Target, a DUF1877 domain-containing protein from unclassified Streptomyces: MAVTQQLARVTAEYLALCRTRAEESSDGDHQWDPSEADCLDLDWAPVMLERACRFAGVSEVHLAALRQATDGGVAMDVDFLNAHPHAIGPFGPAPAALEPLAVWRVCGLLGEMDLQAVLEVLPLDIHEAGALIGHGAEGLGDGARTYLMDHFEALREFYAGASERGLAVVSWWD
Starting binder, a 79-residue minibinder: SVFPHADEKPTRKHKMLVAEAIKLAYDNYDLSEDQKRDVMYMIRMVHDESALEELISKLKARVPFEEIESFLEDYIRNN

Computed backbone of the complex, before any changes:
């Protein structure tokens, strides 16, 4: 199992329930178990997406939204999800989250982005494009554009569903 | 995943080496949030345990961070 960027979209009530479970448990057992249908594995795509978007001149507002979409924010304290021995992501940065209003805003900003236009700015030469994106993108060869497009589309669809349902998004590495 | 080694199951030792390297990078260097994110992603792409052990040795020795970045970039480029 690779250590990759994980997202789950959940109700604020479910998060509060998990927090209460952890507080009432002698060893902090939050019983975090979001539905598979509400989870997204972004692999290593987030940093590559950011590099491509930055190269293409995407605005700082949209770059920040992309970062928040993948890494979460500081406003919601979800540290209980990573308390030993029930840590959901013990091999990386602590979990973070976005409350439903932030999810709604991020969804809108992601919807304004045109990743196809971003990818068209990248050099046609596969080696040059891969070097620009970095983080092993050279190993993807011809597949780098498809890899980035597929993960961005999944991210956007994930946030659209979360926004429509008034959900929070939790991010972690596992 | 389409990355060459992404579908290989990491050993428990491999996972512990990755976690140790990330912690050392965060603890031993005064990194910006962007630098922390970049180095974390690069460390997670190192699939060779001996390369991770060499990286950990460099981090413990507190070599200049530019040397850490070069080591990781060279590894990823060549592997």
């Amino acid at each position: 199992m690779a250590v990759t960027q994980q997202l789950a979209r959940v109700t604020a009530e479910y998060l509060a329930l998990c927090r209460t479970r952890a507080e009432e448990s002698s060893d902090g057992d939050h019983q975090w178990d979001p539905s598979e249908a509400d989870c997204l594995d972004l692999d290593w795509a987030p940093v590559m997406l950011e590099r491509a978007c930055r190269f293409a001149g995407v605005s700082e507002v949209h770059l920040a939204a992309l970062r928040q979409a993948t890494d979460g924010g500081v406003a919601m304290d979800v540290d209980f999800l990573n308390a030993h021995p029930h840590a959901i992501g013990p091999f990386g940065p602590a979990p973070a989250a976005l409350e439903p209003l932030a999810v709604w805003r991020v969804c809108g900003l992601l919807g304004e982005m045109d990743l196809q236009a971003v990818l068209e700015v990248l050099p046609l030469d596969i080696h040059e494009a891969g070097a620009l994106i970095g983080h092993g993108a050279e190993g993807l060869g011809d597949g780098a554009r498809t890899y980035l497009m597929d993960h961005f589309e999944a991210l956007r669809e994930f946030y659209a569903g979360a926004s429509e349902r008034g959900l929070a998004v939790v991010s972690w590495w596992d | 995943s389409v990355f060459p080694h992404a579908d290989e199951k990491p050993t428990r030792k491999h996972k512990m080496l990755v976690a140790e390297a990330i912690k050392l990078a965060y603890d031993n260097y005064d990194l910006s949030e962007d630098q922390k994110r970049d180095v974390m992603y690069m460390i997670r792409m190192v699939h060779d345990e001996s390369a991770l052990e060499e990286l950990i040795s460099k981090l413990k020795a507190r070599v200049p961070f530019e040397e850490i970045e070069s080591f990781l970039e060279d590894y990823i480029r060549n592997n």

What does the site look like? On the target, the N-terminal stretch M1 to Q5 lies in the site with D43, W44 and the helix residues P46 to R51. Around them are R67, T70 and D71, the loop P90 to P93, the stretch H135 to L140, Y147, and W173 with D174. It is a mixed surface: aromatic and nonpolar residues, with acids (D43, E50, D71, D174) and bases (R51, R67) among them.

How far can the answers be trusted? Every structure and outcome here is computed by a structure prediction model, and no experiment has checked any of them. The starting binder has no confidently modelled placement on the target, so it is the first parent but offers no contacts to read.

### Design 1: E8K

Does E8K reduce the binder's affinity for the target? E8 sits in a loop near the binder's N-terminus, and the change swaps a negative charge for a positive one.

Prediction: No, affinity seems steady, and the parent stays. Neither version is placed confidently, so no contact explains the result. A full charge reversal that alters so little may mean that E8 contributes little in this parent.

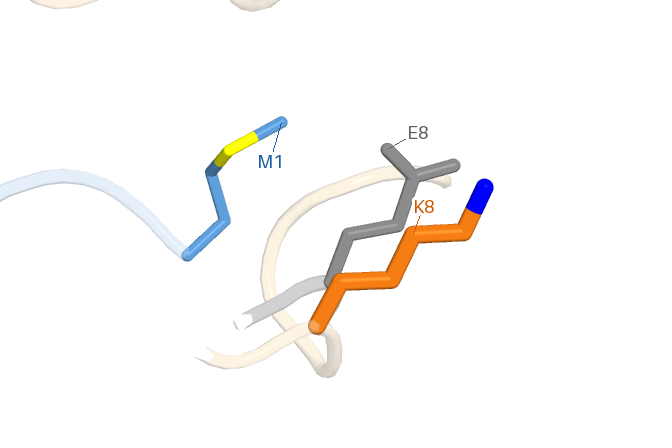
E8K in close-up, with the old side chain in gray, the new one in orange and the target's M1 in blue. Only one of the repeated predictions is pictured each time, with dashes for its possible hydrogen bonds; the text counts only contacts that most of the models share.

### Design 2: V2G/P10D/Y41M

Does V2G/P10D/Y41M make this binder a better binder? V2 is in helix 1, P10 in a loop and Y41 in helix 3. The changes remove a nonpolar side chain, add an acid, and replace an aromatic ring with a flexible chain.

Prediction: No, a worse one, so the parent stays. With no reliable placement before or after, the contacts can't say why, and the three changes can't be told apart. Losing nonpolar bulk at V2 and the ring at Y41 may both matter.

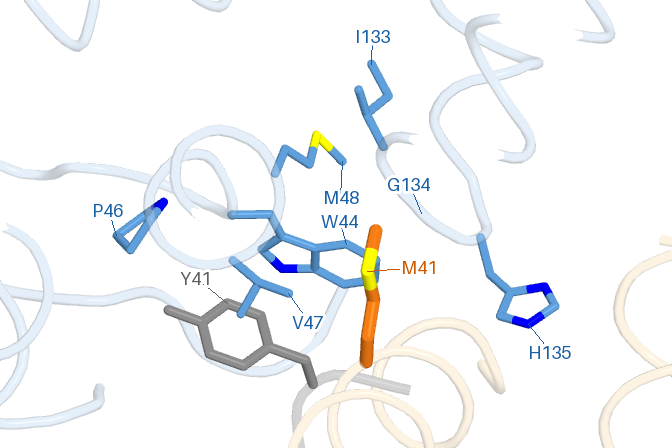
Y41M in close-up, with the target's W44, P46, V47, M48, I133, G134 and H135.

### Design 3: F3L/P10K/I22L/Y26F

What happens to affinity for the target when F3L/P10K/I22L/Y26F is introduced into the binder? F3 is in helix 1, P10 in the loop after it, and I22 and Y26 in helix 2. Three of the changes trade one largely nonpolar side chain for another; P10K adds a positive charge.

Prediction: Affinity falls, and the parent is kept. There is again no dependable placement to consult, so the cause stays open. One possibility is the loss of the aromatic ring at F3, but nothing here isolates it.

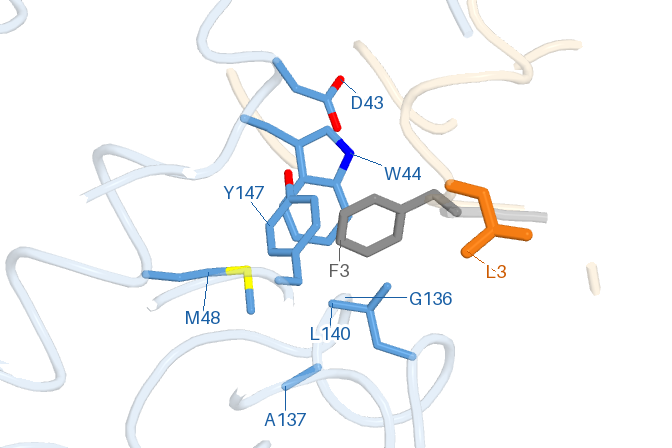
F3L in close-up, with the target's D43, W44, M48, G136, A137, L140 and Y147.

### Design 4: M45L

I'd be much obliged if you could tell me whether M45L improves the affinity of this binder for the target. M45 is in helix 3, and leucine is also nonpolar but branched and less flexible.

Prediction: No, affinity drops, and the parent stays. This change is alone, so the computed loss belongs to it. No contacts are available to explain it, though methionine's longer, more flexible chain may suit the position better.

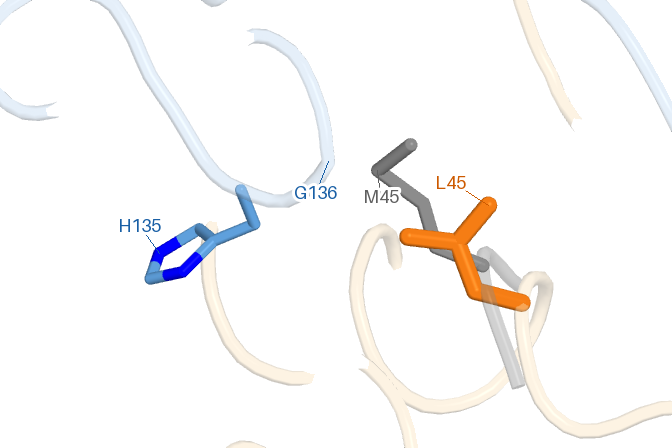
M45L in close-up, with the target's H135 and G136.

### Design 5: E8Q

Does E8Q reduce the binder's affinity for the target? This is the same loop position as in E8K, but now the charge is removed and the size hardly changes.

Prediction: No, affinity seems steady, and the parent stays. Again no contacts can be read. Taken with E8K, this suggests that the charge at position 8 matters little in this parent.

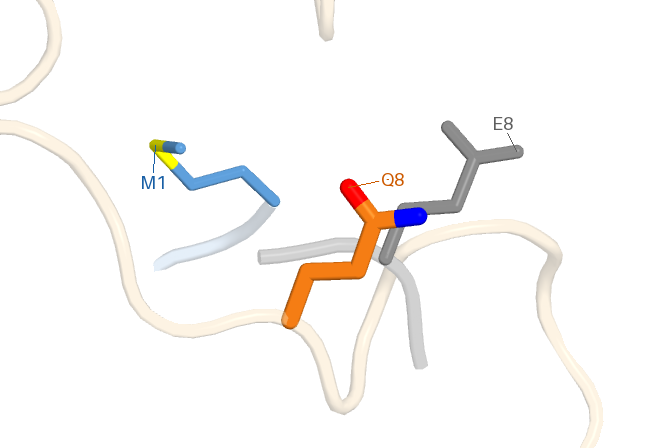
E8Q in close-up, with the target's M1.

### Design 6: R44A

Does R44A make this binder a better binder? R44 is in helix 3, and the change cuts a long, positively charged side chain down to a single methyl group.

Prediction: Yes, it does, and by a large margin, so R44A becomes the parent. The binder now has a confident modelled placement, in which A44 rests against the target's V3 and W173. The likely reason is that a small, nonpolar side chain suits these nonpolar neighbors better than a long charged one.

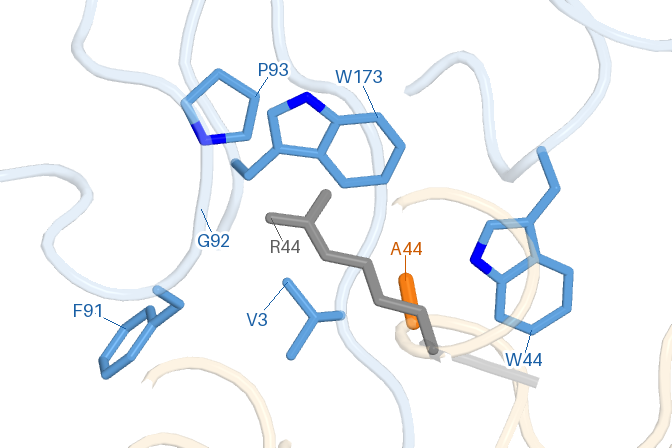
R44A in close-up, with the target's V3, W44, F91, G92, P93 and W173.

### Design 7: S1A

What happens to affinity for the target when S1A is introduced into the binder? S1 is the first residue, in a loop, and the change removes its hydroxyl group.

Prediction: Affinity holds steady, and the parent stays. S1 hydrogen-bonds to the target's D43, and A1 makes no lasting contact. I22 also loses its touch on G92. The hydrogen bond at this chain end therefore probably adds little.

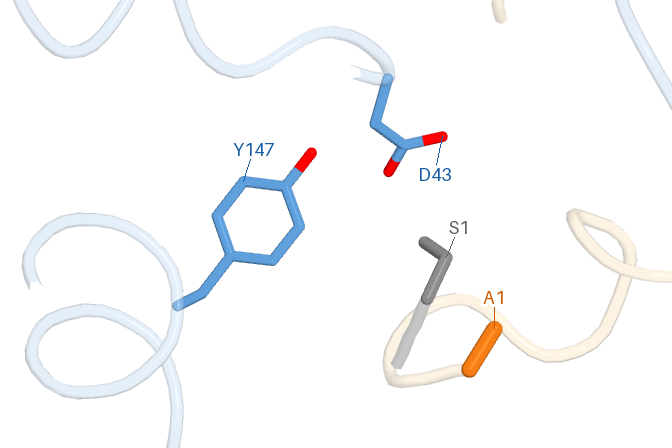
S1A in close-up, with the target's D43 and Y147.

### Design 8: A6V/H14F/V18K

I'd be much obliged if you could tell me whether A6V/H14F/V18K improves the affinity of this binder for the target. A6 is in helix 1; H14 and V18 are in helix 2. The changes add bulk, swap a polar ring for a nonpolar one, and put a charge in place of a nonpolar side chain.

Prediction: No, affinity drops, and the parent stays. V6 still sits against W44 and adds A2. H14, however, hydrogen-bonds to the backbone of M1 and rests against it, and F14 does neither. V18 lies against V3, which K18 hardly reaches. E8, P10 and T11 also let go of the target's first two residues, while I76 gains H135. Phenylalanine's side chain cannot hydrogen-bond as histidine's does, which may be part of the loss, but the three changes are not separated.

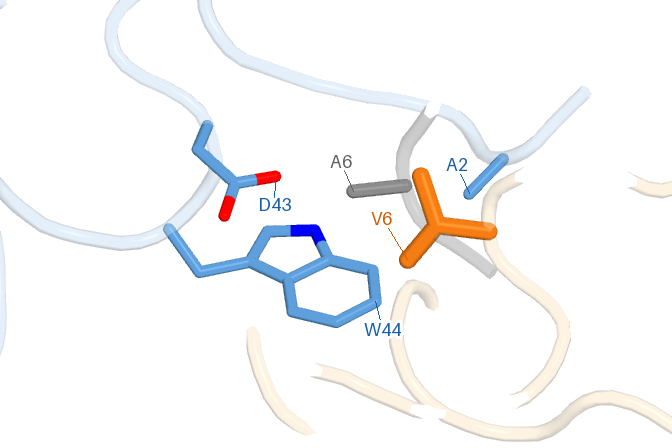
A6V in close-up, with the target's A2, D43 and W44.

### Design 9: F3D/P10R/R77Y

Does F3D/P10R/R77Y reduce the binder's affinity for the target? F3 is in helix 1, P10 in a loop and R77 in helix 5. An aromatic becomes an acid, a proline becomes a base, and a base becomes an aromatic.

Prediction: No, affinity seems steady, and the parent stays. The contacts don't explain this. F3 touches W44, M48, G136, L140 and Y147, and D3 touches nothing steadily. P10 loses A2. R77 gives up a hydrogen bond to H135 and a salt bridge with E138, though Y77 still rests on E138. S1 and V2 lose contacts too, and the only gains are K15 on V3 and I76 on H135.

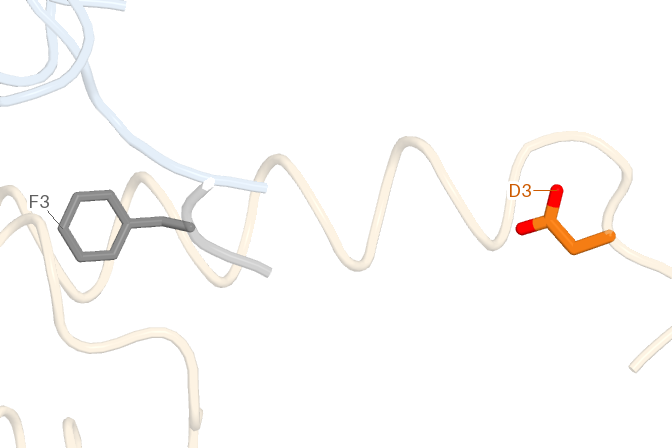
F3D in close-up, with the old binder laid onto the new pose and no target residue close enough to be drawn.

### Design 10: K23Q/H47Y/E49D

Does K23Q/H47Y/E49D make this binder a better binder? K23 is in helix 2, H47 in a loop and E49 in helix 4. The first change removes a charge, the second brings in a larger aromatic, and the third shortens an acid.

Prediction: Yes, it does, and this design becomes the parent. Positions 23 and 49 have no steady target contact before or after. H47 only grazes M1, while Y47 rests firmly against it. M42 gains H135, and R77 loses it. Tyrosine's larger ring probably covers M1 better, though the gain can't be assigned to H47Y alone.

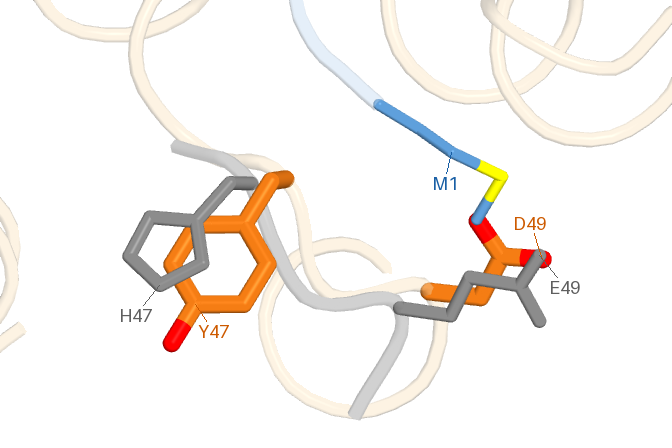
H47Y and E49D in close-up, with the target's M1.

### Design 11: F3R/D38M/Y41A/V46T

What happens to affinity for the target when F3R/D38M/Y41A/V46T is introduced into the binder? F3 is in helix 1, D38 and Y41 are in helix 3, and V46 is in the loop that follows. Two aromatics, an acid and a nonpolar side chain are all replaced.

Prediction: Affinity falls a long way, the confident placement disappears, and the parent stays. In the parent, F3 touches W44, M48, G136, L140 and Y147. D38 forms a salt bridge with R51, Y41 lies against W44, P46, V47 and W173, and V46 only brushes M1. Losing two aromatics and a paired charge together plausibly undoes the interface, but no single change can be blamed.

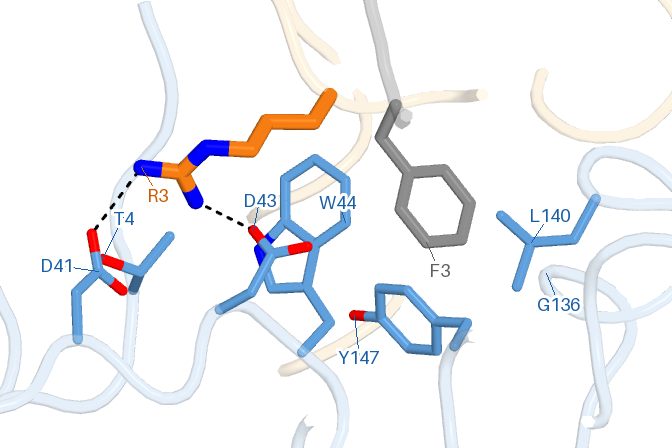
F3R in close-up, with the target's T4, D41, D43, W44, G136, L140 and Y147.

### Design 12: S1T/A6L/D34E/E73K

I'd be much obliged if you could tell me whether S1T/A6L/D34E/E73K improves the affinity of this binder for the target. S1 is in a loop, A6 in helix 1, D34 in helix 3 and E73 in helix 5. S1T and D34E are conservative, A6L adds bulk and E73K reverses a charge.

Prediction: No, affinity drops, and the parent stays. T1 loses the hydrogen bond to D43. L6 keeps W44 and adds A2, T4 and D43, and H5 gains contacts with M1 and W44. E34 keeps the salt bridge with R67, and position 73 has no steady contact either way. Meanwhile F3 loses M48, R37 loses a hydrogen bond to T70 and M42 loses H135. The bulkier L6 may crowd its surroundings, but this is only an inference from a joint change.

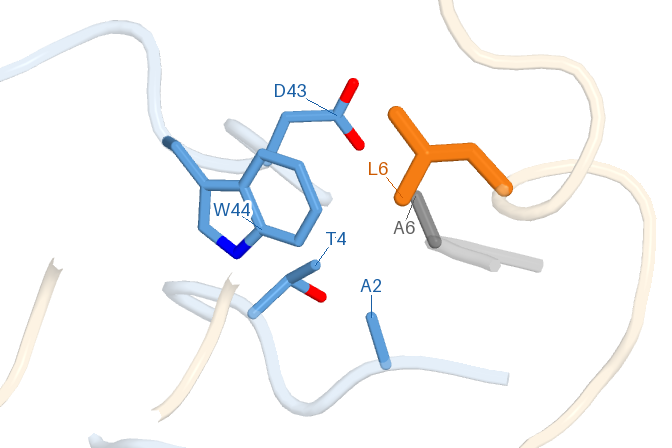
A6L in close-up, with the target's A2, T4, D43 and W44.

### Design 13: P4E/D34E

Does P4E/D34E reduce the binder's affinity for the target? P4 is in helix 1 and gains a negative charge; D34, in helix 3, keeps its charge on a longer side chain.

Prediction: No, affinity seems to increase, and this design becomes the parent. The contacts don't account for it. Position 4 touches nothing steadily before or after, and the salt bridge from D34 to R67 is missing with E34. S1 trades D43 for G139, V2 loses L140 and Y147, and R77 regains H135.

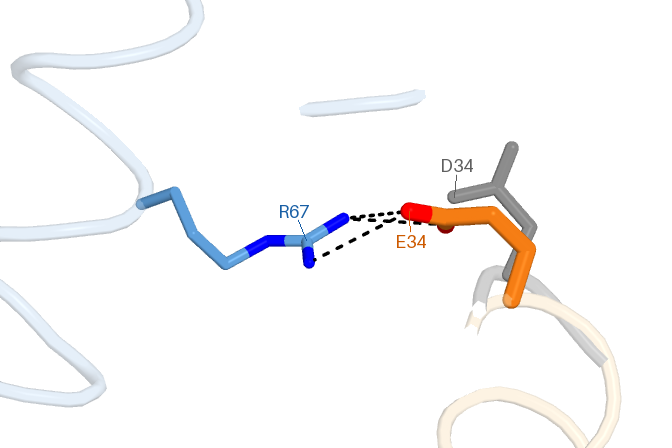
D34E in close-up, with the target's R67.

### Design 14: A19S/A25L/S32D/R77K

Does A19S/A25L/S32D/R77K make this binder a better binder? A19 and A25 are in helix 2, S32 in a loop and R77 in helix 5. The changes add a hydroxyl, a larger nonpolar side chain and an acid, and swap one base for another.

Prediction: Yes, it does, and this design becomes the parent. A19 rests against F91; S19 keeps that contact and adds a hydrogen bond to the backbone of P90. Positions 25 and 32 touch nothing steadily. K77 loses R77's contacts with H135 and E138, while D38 (through its backbone) and M45 gain H135. S1, Y41 and E73 each lose a contact. Serine is small yet polar, which may be why it suits position 19, but its share of the gain is unknown.

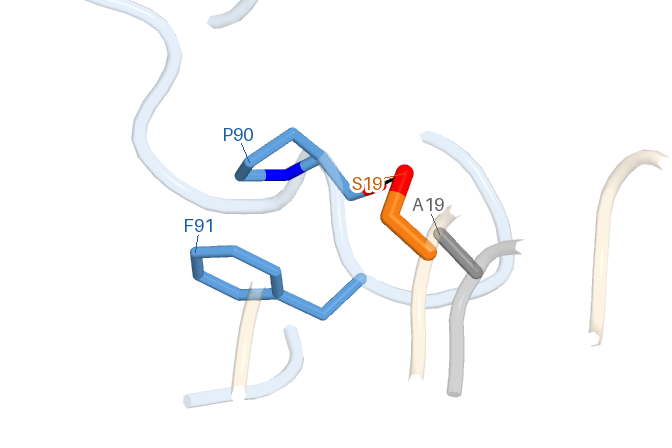
A19S in close-up, with the target's P90 and F91.

### Design 15: S1P/P10R/R37V/A44E

What happens to affinity for the target when S1P/P10R/R37V/A44E is introduced into the binder? S1 and P10 are in loops; R37 and A44 are in helix 3. The last two changes remove one charge and add another.

Prediction: Affinity falls a long way, the confident placement is lost, and the parent stays. In the parent, S1 and P10 make only glancing contacts. R37 forms salt bridges with E50 and D71, and also rests against R67 despite the like charge. A44 sits against V3 and W173. Valine cannot pair with the two acids, and E44 brings a charge to nonpolar neighbors; either could contribute.

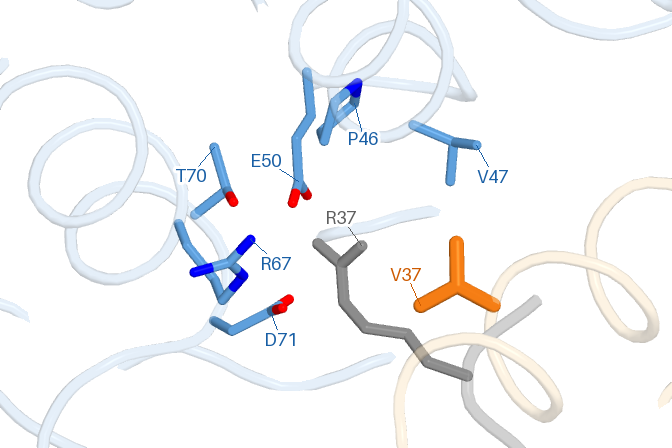
R37V in close-up, with the target's P46, V47, E50, R67, T70 and D71.

### Design 16: E8A/R37F

I'd be much obliged if you could tell me whether E8A/R37F improves the affinity of this binder for the target. E8, in its loop, is cut down to a methyl group, and R37, in helix 3, becomes a large uncharged aromatic.

Prediction: No, affinity drops a long way, with no confident placement left, and the parent stays. E8 rests against M1 in the parent, and R37 holds its salt bridges with E50 and D71. Phenylalanine has size but no charge to offer those acids, which is a likely reason, although E8A is present too.

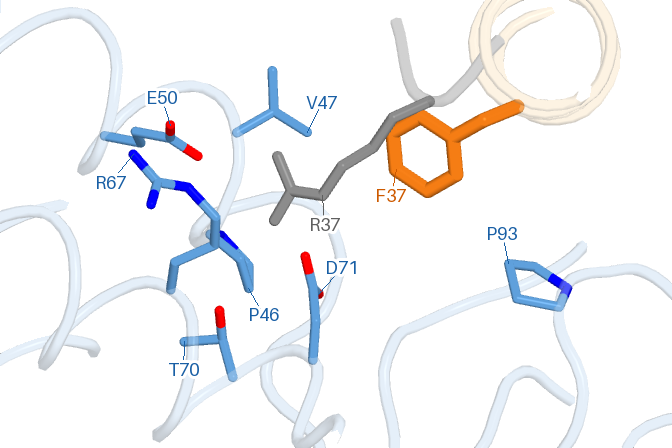
R37F in close-up, with the target's P46, V47, E50, R67, T70, D71 and P93.

### The best design

Which design comes out best? It is A19S/A25L/S32D/R77K on its parent, predicted to be far better than the starting binder: SVFEHADEKPTRKHKMLVSEAIQLLYDNYDLDEEQKRDVMYMIAMVYDDSALEELISKLKARVPFEEIESFLEDYIKNN

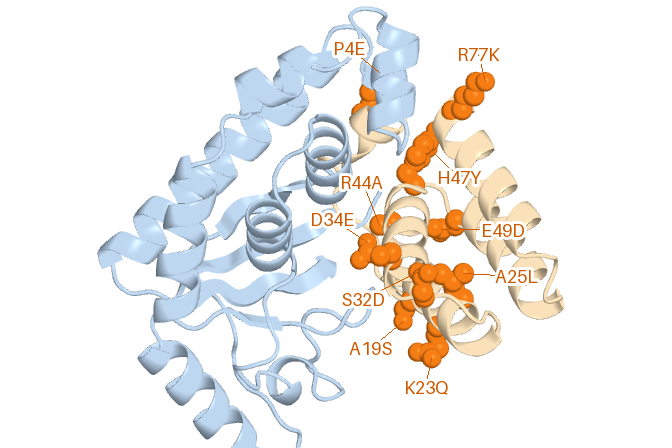
The whole final complex, with the target in pale blue, the binder in pale orange and the side chains that differ from the start as orange spheres.

### What this target wants

Which positions carry the interface? In the final model, helix 3 does much of the work. The clearest lesson is at position 44, where R44A alone brings a large predicted gain: the predictions favor a small, nonpolar residue beside V3 and W173. A44E appears only in a failing group, which agrees with keeping charge away.

Where does charge help? Position 37 favors arginine, facing E50 and D71. Both uncharged replacements come with large predicted losses, though never alone. D38 contacts H135 in the final model, and its one replacement is in a failing group. An acid at 34 can pair with R67, as E34 does in the final model.

Where do nonpolar and aromatic side chains belong? Y41 lies against W44, P46, V47 and W173, and both replacements tried sit in worse designs. M45 is preferred to leucine in a direct test, made before there was a confident placement. F3 fills a largely nonpolar patch, but its value is uncertain, because F3D arrives in a design that holds steady. A6 is best kept small, since valine and leucine both appear in worse designs. H14, V18 and Y47 suit the target's N-terminus, on evidence from joint changes only, and so does S19 beside P90 and F91.

What can be left alone, and what avoided? S1 tolerates losing its hydroxyl, and E8 tolerates K or Q, at least in the starting binder. The predictions advise against a long charged side chain at 44, an uncharged one at 37 and extra bulk at 6.